# Tuning a nanobody against an Aeromonas diguanylate cyclase

The starting design is a 113-residue nanobody modelled against a sensor domain-containing diguanylate cyclase from *Aeromonas*, where it lies across a helix and the neighbouring strands.

Target sequence: MNPQGEVTWLWDRGRVVDRDADGKPLRIMGSHIDITQRKAYEQRLAERANSDALTGLLNRQGFGKAFAQQQHDGAGALLFIDLDDFKGINDQLGHACGDQVLQQMAEWLRLIMPGSALCGRYGGDEFVVHLSRGVSSHALAELADALIGRMQSYVPRPGCSQRVGLSIGIALWEGASLSFRQALEVADQAMYEAKARGKRAWHLLRV

Starting nanobody: DVQLQASGGGSVQAGGSLRLSCVASQNVFRFALMGWYRQVPGSQRERVALILKLSTIYAGSVEGRFTISRDNAKNSIYLQMNNLKPEDSAVYYCRASRRSDYWGQGTQVTVSS

Predicted structure:
Amino acid sequence: MNPQGEVTWLWDRGRVVDRDADGKPLRIMGSHIDITQRKAYEQRLAERANSDALTGLLNRQGFGKAFAQQQHDGAGALLFIDLDDFKGINDQLGHACGDQVLQQMAEWLRLIMPGSALCGRYGGDEFVVHLSRGVSSHALAELADALIGRMQSYVPRPGCSQRVGLSIGIALWEGASLSFRQALEVADQAMYEAKARGKRAWHLLRV
Amino acid sequence: DVQLQASGGGSVQAGGSLRLSCVASQNVFRFALMGWYRQVPGSQRERVALILKLSTIYAGSVEGRFTISRDNAKNSIYLQMNNLKPEDSAVYYCRASRRSDYWGQGTQVTVSS
């Protein structure tokens, strides 16, 4: 019961036991709506715990859970994506502009990646993508090139000469599954090589 | 161009040990990863152990039995293989990768029952 004397219906066990001044159910009997409301609340908490509020992508925790639940019969890929010079965007154009860059990156991930892909924001300017089925190195190269090309052409603010690049590390495996930690370690090493080539590039390591 | 020479294979009874060596013609710490793969006839090469800059990765079937290591002074990586089983019999290839992949010629490991 709420402090205003209102009664709410319980579908699972119930009858209206009281109504508020507007005729709406004031008191609910039983646990079904309470369980339903509790389950809906628990779902919303889990979604907030597993999603990035700015981009709507999975956050670090949510991505790790989804990765662990989805894969395991051999082939897969992980892309680890870093925005080159993102601090410079925030410092020169403000954090609102930086937030828009992150949201734009998320939109491109949803557009370019297969619908089955897991996409997440791993850190402040870092994104991760998992493809759980075998994907050719050629297809991965095309996906990486498409992302790099879009960000390279993106103007963060009208009239701005500032540009943001992407450095992408790709882990590609088949035969035996990797844990998320293992896949990320390989992709991180590949990203290091992409950055060593002058950034705005990708590198792929097979495992 | 990078040259890798694998050695240390041989025949051993189940439960035995072998140590594989792979000597590179360049500094081994310059590679993004190095490691060992194995192949039996009619199968694809399978990953056995990788060594990265900060960590190692093992196939589940060898974890706890095999240890990969690197010796920068000798431009070498090693695979210590303990408690060998007949299913470990294969040709073992060392690999080094940075921008290109380099493979050794392979060394045969045979484990008898």
């Amino acid at each position: 019961m709420n402090p205003q004397g209102e009664v709410t219906w319980l579908w699972d066990r119930g009858r209206v036991v009281d109504r508020d001044a507007d005729g709406k159910p004031l008191r609910i009997m039983g646990s079904h709506i309470d369980i339903t409301q509790r389950k809906a609340y628990e779902q919303r908490l889990a979604e907030r715990a597993n999603s990035d509020a700015l981009t709507g992508l999975l956050n670090r925790q949510g991505f790790g859970k989804a990765f662990a639940q989805q894969q395991h019969d051999g082939a897969g890929a992980l892309l680890f994506i870093d925005l080159d010079d993102f601090k410079g965007i925030n410092d020169q154009l403000g954090h609102a502009c930086g937030d828009q860059v992150l949201q734009q990156m998320a939109e491109w991930l949803r557009l370019i990646m297969p619908g089955s892909a897991l996409c997440g924001r791993y850190g402040g300017d870092e994104f991760v993508v998992h493809l759980s089925r075998g994907v050719s190195s050629h297809a991965l190269a095309e996906l990486a090139d498409a992302l790099i090309g879009r960000m390279q052409s993106y103007v963060p603010r009208p009239g701005c000469s500032q540009r943001v690049g992407l450095s992408i590390g790709i882990a590609l495996w088949e035969g035996a599954s990797l844990s998320f930690r293992q896949a990320l370690e390989v992709a991180d090493q590949a990203m290091y090589e992409a950055k060593a080539r002058g950034k705005r590039a990708w590198h792929l390591l097979r495992v | 161009d990078v040259q890798l020479q694998a050695s240390g294979g041989g025949s051993v009874q189940a439960g035995g040990s072998l140590r594989l060596s792979c000597v590179a013609s360049q500094n081994v710490f310059r590679f993004a990863l190095m490691g060992w793969y194995r192949q039996v006839p009619g199968s694809q090469r399978e990953r056995v152990a990788l060594i990265l800059k900060l960590s190692t990765i093992y196939a589940g079937s060898v974890e706890g039995r095999f240890t990969i290591s690197r010796d920068n002074a000798k431009n070498s990586i090693y695979l210590q293989m303990n408690n060998l089983k007949p299913e470990d019999s294969a040709v073992y290839y060392c690999r080094a990768s940075r921008r290109s992949d380099y493979w050794g010629q392979g060394t045969q490991v045979t484990v008898s029952s």

All structures and binding effects here are computed, not measured. Numbering runs sequentially along each chain rather than by an antibody scheme, so residues above 113 always belong to the target.

The nanobody's CDR2 loop rests on the target helix at Gln182, Glu185, Val186 and Gln189. CDR3 reaches Glu193 and Arg197 further along, and hydrogen-bonds to strand residues His203 and Arg206. CDR1 covers Leu205, while framework Arg47 meets Ala176 and Val207. Each variant is built on and compared with the best design so far, called the template.

## 1. Leu52→Met + Arg99→Glu

Together, these mutations are predicted to be neutral, and the template stays. Met52 keeps target Glu185 and Val186 but loses Gln189. Glu99 puts a negative charge near target Glu193, which loses its salt bridges to binder positions 98 and 99. The contacts don't show what offsets these losses.

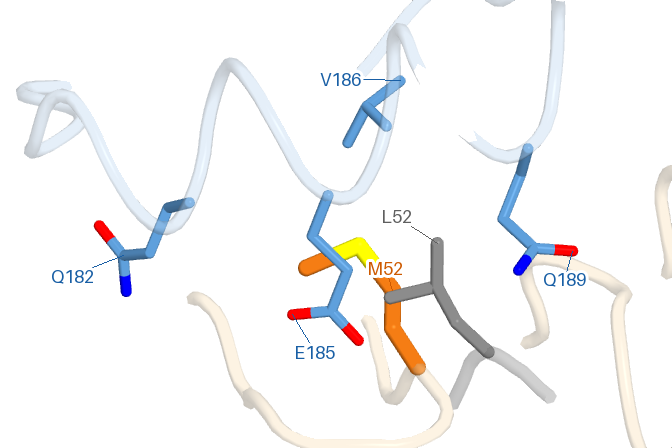
Leu52→Met, with the old side chain gray, the new one orange, and target Gln182, Glu185, Val186 and Gln189 blue. Throughout, dashed lines are the polar contacts of just the one model drawn; a bond that most other predictions lack is treated as absent in the text.

## 2. Ser55→Asn + Tyr58→Phe

This pair gives a predicted gain and becomes the template. Like serine, Asn55 hydrogen-bonds to target Glu185, but it adds packing and a backbone hydrogen bond. Neither ring at 58 makes steady contact, so Asn55 is the likelier contributor, though this variant cannot separate them.

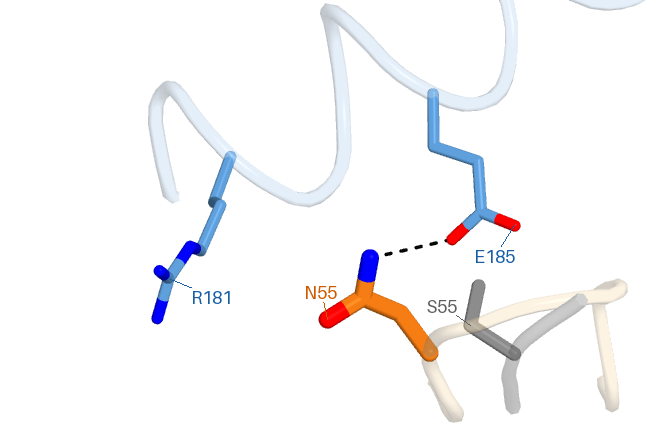
Ser55→Asn beside target Arg181 and Glu185.

## 3. Leu52→Val

Valine at 52 leaves predicted affinity about the same and is not kept. Its packing moves from target Glu185 to Gln189, with Val186 retained. Binder Lys53 and Leu54 lose their hold on Glu185, perhaps balanced by a new salt bridge from Lys53 to target Asp188.

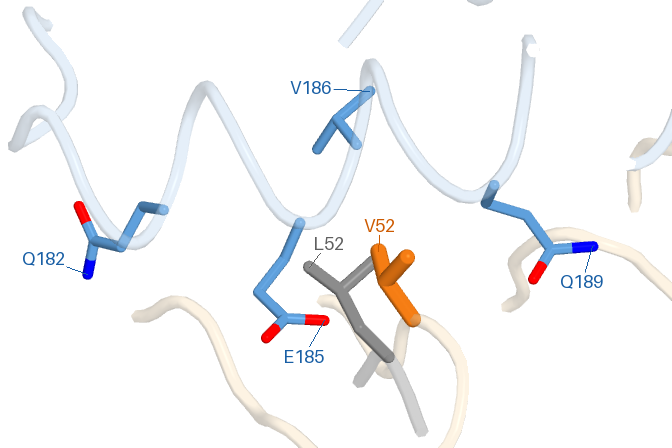
Leu52→Val among target Gln182, Glu185, Val186 and Gln189.

## 4. Arg95→Ser + Arg98→Met

Replacing both arginines brings a large predicted loss. In the template, Arg95 hydrogen-bonds to the backbone of target Arg206, and Arg98 forms a salt bridge with Glu193. Serine lacks the reach and methionine the charge, but the variant has no reliable pose to show which matters.

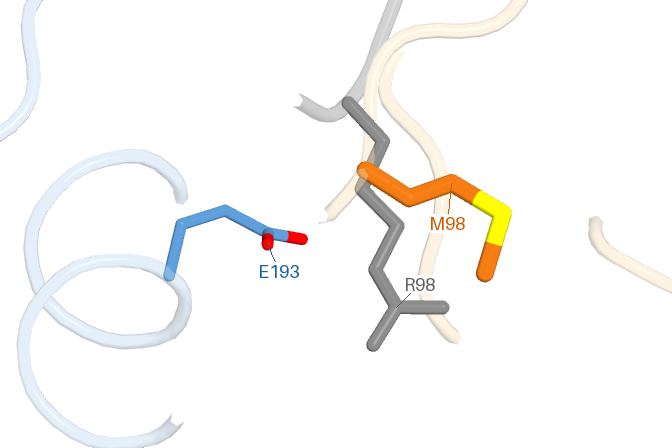
Arg98→Met near target Glu193.

## 5. Leu33→Ala + Leu52→Asp

These two mutations are expected to hurt badly, and the nanobody can no longer be placed with confidence. Leu33 only grazes the target strand in the template, whereas Leu52 lies against Glu185 and Val186. An acid may fit poorly beside another acid and a nonpolar side chain, though Ala33 could share the blame.

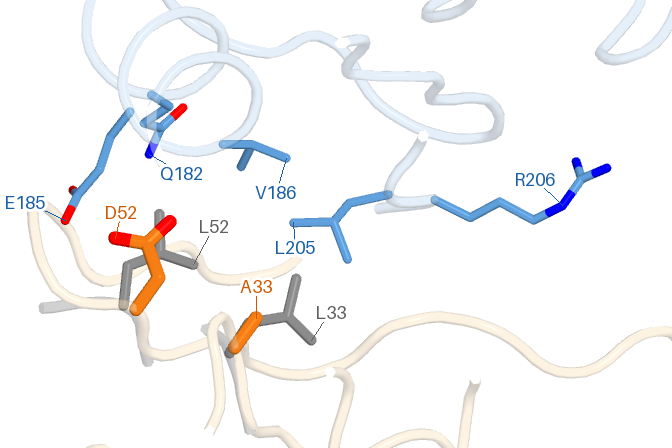
Leu33→Ala + Leu52→Asp laid onto the template's pose, with target Gln182, Glu185, Val186, Leu205 and Arg206.

## 6. Ala32→Thr

Predicted affinity is lower with threonine at 32. The residue trades target Gln189 for Glu193, and binder Lys53 and Leu54 lose their backbone hydrogen bonds to Glu185. The bulkier, branched side chain may alter how CDR2 sits.

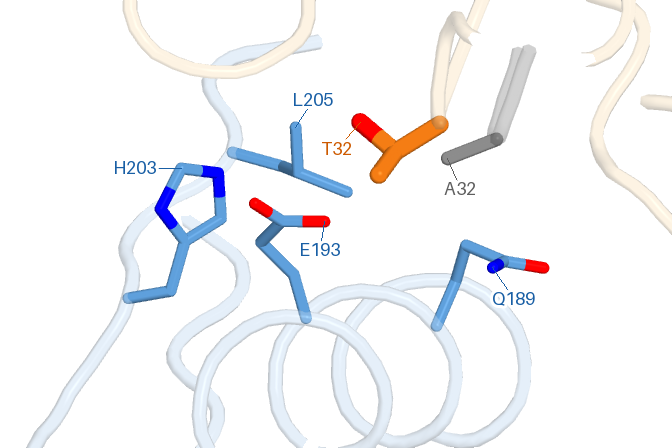
Ala32→Thr with target Gln189, Glu193, His203 and Leu205.

## 7. Arg99→Gln

Glutamine at 99 is predicted to be strongly deleterious. Arg99 pairs with target Glu193, despite lying near the positive Arg197. Without that salt bridge the pose shifts, and Gln99 meets Trp202, Leu204 and Arg206 instead. A charge here may help hold CDR3 against the helix.

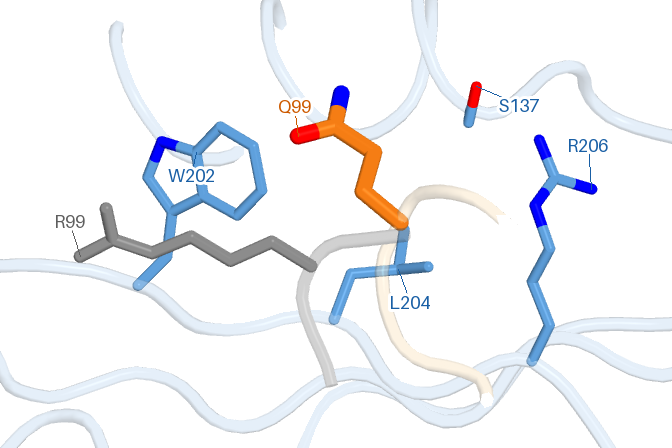
Arg99→Gln, with the old binder laid onto the new pose, near target Ser137, Trp202, Leu204 and Arg206.

## 8. Leu33→Ile

Isoleucine at 33 makes no appreciable predicted difference, so leucine stays. Ile33 packs against target Leu205, which leucine only brushes, but the firmer contact apparently adds little.

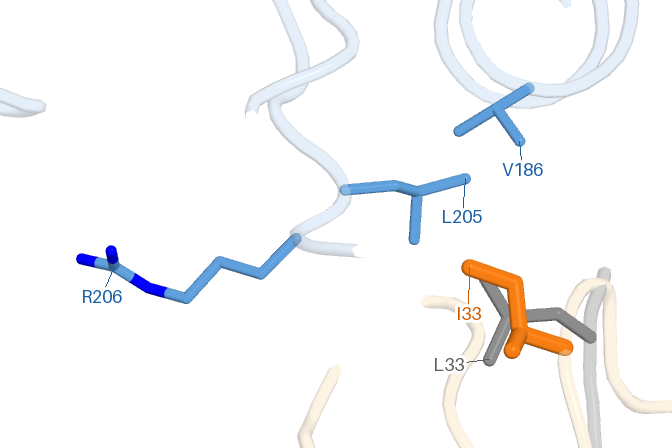
Leu33→Ile beside target Val186, Leu205 and Arg206.

## 9. Lys53→Val + Arg95→Tyr

Predicted affinity falls sharply with this pair, and no dependable pose emerges. The mutations remove the lysine side chain that lies on target Gln189 and the arginine that bonds to the Arg206 backbone. Suspicion falls on position 95, also changed in variant 4, but neither variant isolates it.

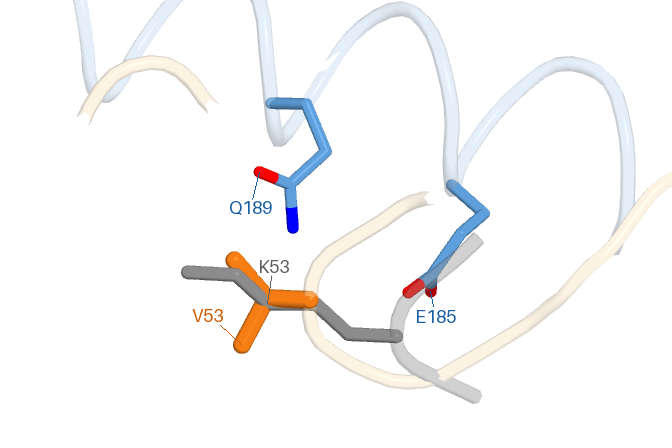
Lys53→Val near target Glu185 and Gln189.

## 10. Arg95→Ile

Isoleucine at 95 alone causes a large predicted loss and leaves the pose uncertain. Its short, nonpolar side chain cannot replace arginine's hydrogen bond to the target Arg206 backbone. That bond may be an anchor, which would also fit the serine and tyrosine variants.

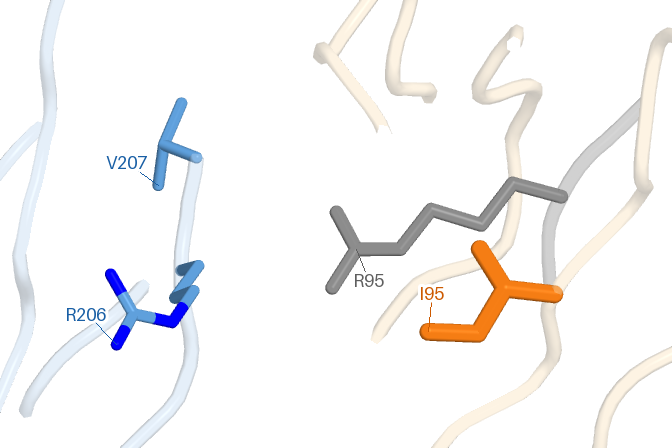
Arg95→Ile beside target Arg206 and Val207.

## 11. Arg99→Asp

Aspartate at 99 yields a large predicted gain and enters the template. The salt bridge to target Glu193 gives way to one with Arg197, turning a likely repulsion into attraction. Binder Ala32 also settles against Glu193 and Leu205.

Removing the positive charge cannot be the whole explanation, given the result with glutamine. Glutamate, tried alongside Met52 on an earlier template, sits near Glu193 without forming this bridge, so the acid's placement probably matters too.

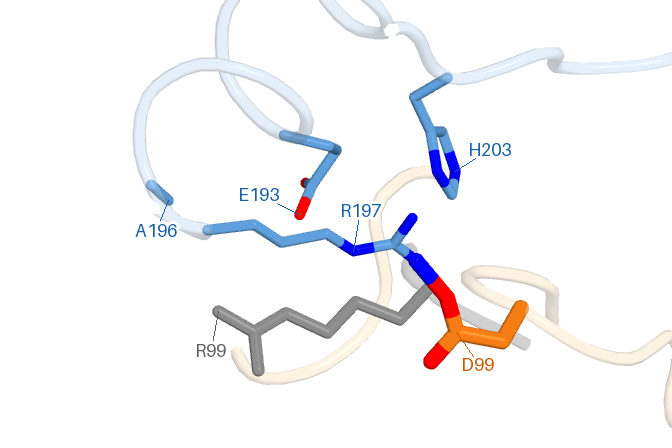
Arg99→Asp with target Glu193, Ala196, Arg197 and His203.

## 12. Lys53→Arg

Arginine at 53 is expected to help and is carried forward. It keeps the backbone hydrogen bond to target Gln189 and the packing against Tyr192, though it no longer packs against Gln189. Its flat guanidinium group may suit the aromatic ring. Elsewhere, binder Arg47 reaches target Leu178, and the Phe58 backbone bonds to Gln182.

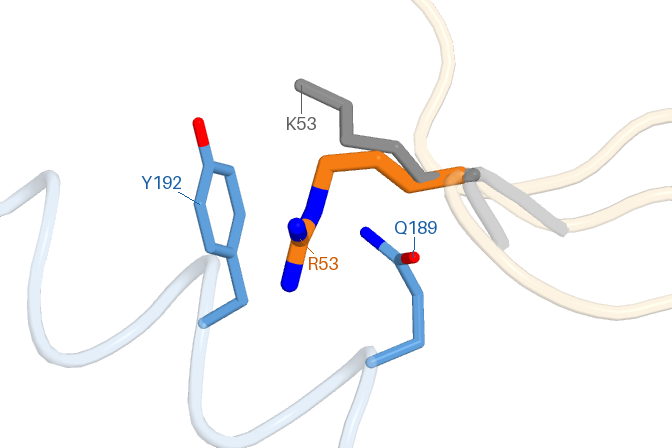
Lys53→Arg beside target Gln189 and Tyr192.

## 13. Phe29→Leu

Leucine at 29 is predicted to be neutral and is not adopted. Neither side chain touches the target consistently, which fits the lack of effect.

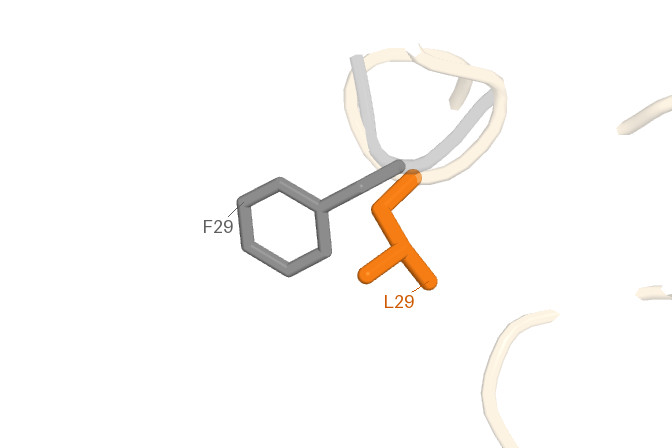
Phe29→Leu, with no target residue close enough to draw.

## 14. Leu52→Ile + Arg98→Phe

With both mutations, predicted affinity is far lower. Ile52 keeps target Val186 and Gln189 but loses Glu185. Phe98 makes only glancing contact and lacks arginine's backbone hydrogen bond to His203, while binder Arg53 and Phe58 lose their backbone bonds too. The earlier tolerance for valine at 52 points toward Phe98, without proving it responsible.

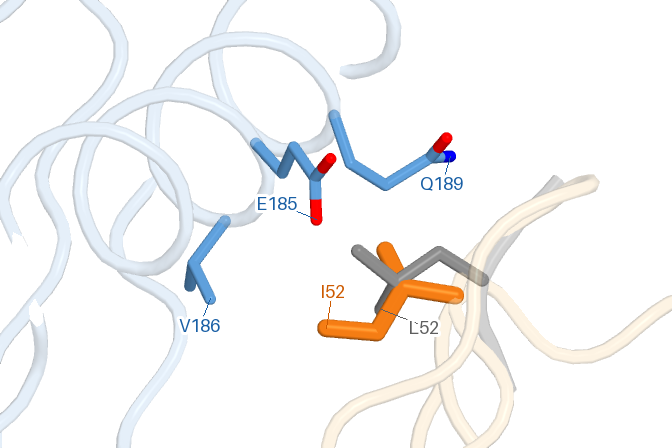
Leu52→Ile among target Glu185, Val186 and Gln189.

## 15. Asn55→Ser

Returning to serine at 55 produces a large predicted loss. Asparagine packs against target Glu185, which the shorter serine hardly reaches. This isolates one half of variant 2 and supports Asn55 as the source of that predicted gain.

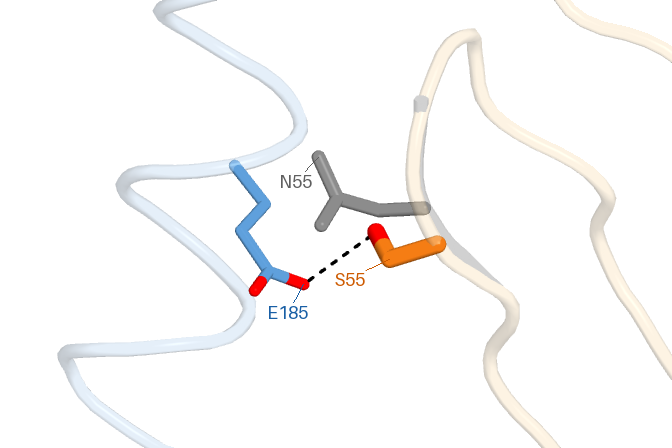
Asn55→Ser beside target Glu185.

## 16. Phe58→Tyr

Returning to tyrosine at 58 leaves predicted affinity essentially unchanged, and the template keeps phenylalanine. Both residues bond to target Gln182 through their backbone, so the ring's hydroxyl seems unimportant.

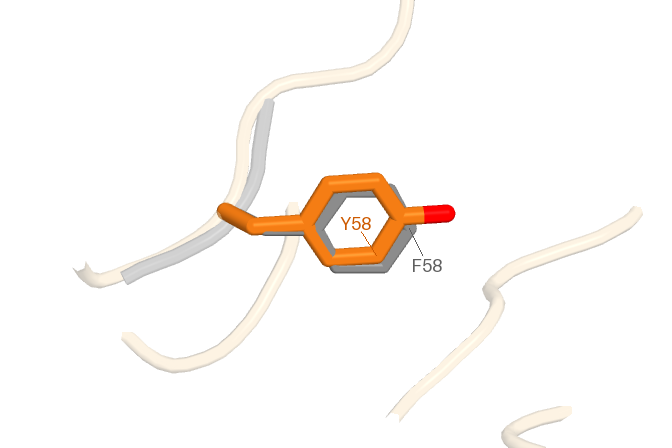
Phe58→Tyr, with no target residue near enough to be shown.

## 17. Ala32→Asn

Asparagine at 32 is expected to hurt substantially. It retains packing with target Glu193 and Leu205 and even adds a hydrogen bond to His203, but binder Leu33 loses Leu205. As with threonine, extra bulk here appears to disturb other contacts.

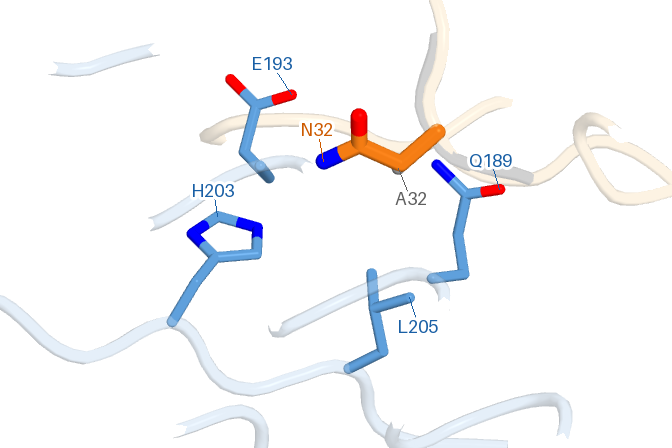
Ala32→Asn with target Gln189, Glu193, His203 and Leu205.

## 18. Ile57→Phe

Phenylalanine at 57 is predicted to be deleterious. The ring keeps target Gln182 and adds Val186, while binder Arg47 loses Leu178. Accommodating the larger side chain may cost more than its extra packing returns.

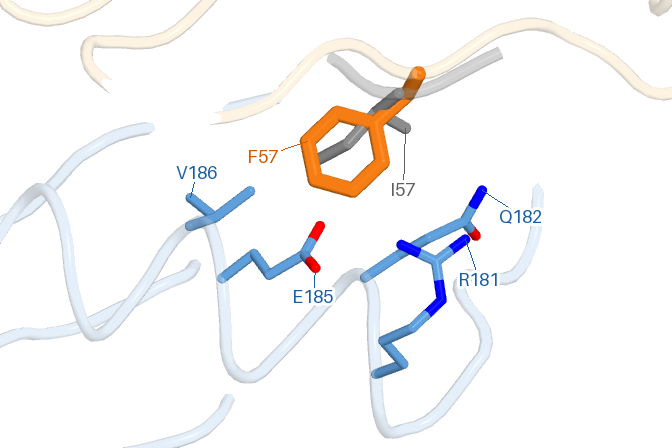
Ile57→Phe near target Arg181, Gln182, Glu185 and Val186.

## The final design and what the target wants

The best design is variant 12, carrying Lys53→Arg + Ser55→Asn + Tyr58→Phe + Arg99→Asp. Its predicted affinity is far higher than the starting nanobody's, and its interface is modelled with confidence.

Final nanobody: DVQLQASGGGSVQAGGSLRLSCVASQNVFRFALMGWYRQVPGSQRERVALILRLNTIFAGSVEGRFTISRDNAKNSIYLQMNNLKPEDSAVYYCRASRDSDYWGQGTQVTVSS

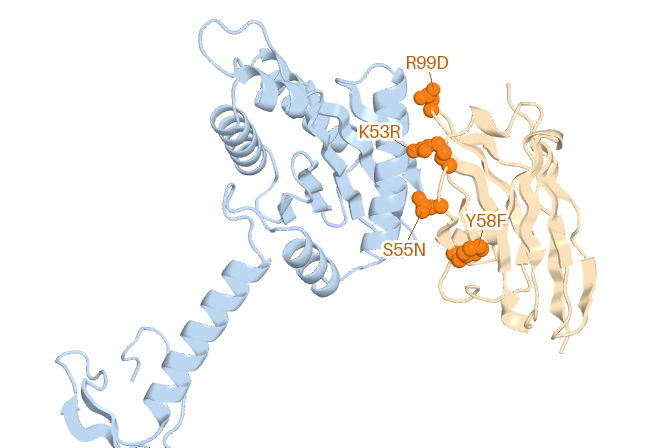
The final complex, with the target pale blue, the binder pale orange and side chains that differ from the start as orange spheres.

Along the target helix, the predictions favor a short acid, Asp99, facing Arg197, with Asn55 against Glu185 and Arg53 against Tyr192. Medium-sized nonpolar side chains suit binder positions 52 and 57, near target Val186 and Gln182.

Along the target strand, they favor Arg95 reaching the Arg206 backbone, and a small Ala32 beside leucine or isoleucine at 33, covering Leu205. Arg98 looks worth keeping, although it is only ever changed in pairs. Binder positions 29 and 58 tolerate the conservative swaps tried.

The predictions argue against replacing Arg95, enlarging positions 32 or 57, shortening Asn55 to serine or putting glutamine at 99, and less certainly against an acid at 52. As Asn32 and Phe57 suggest, a new contact may be a poor trade when it displaces an existing one.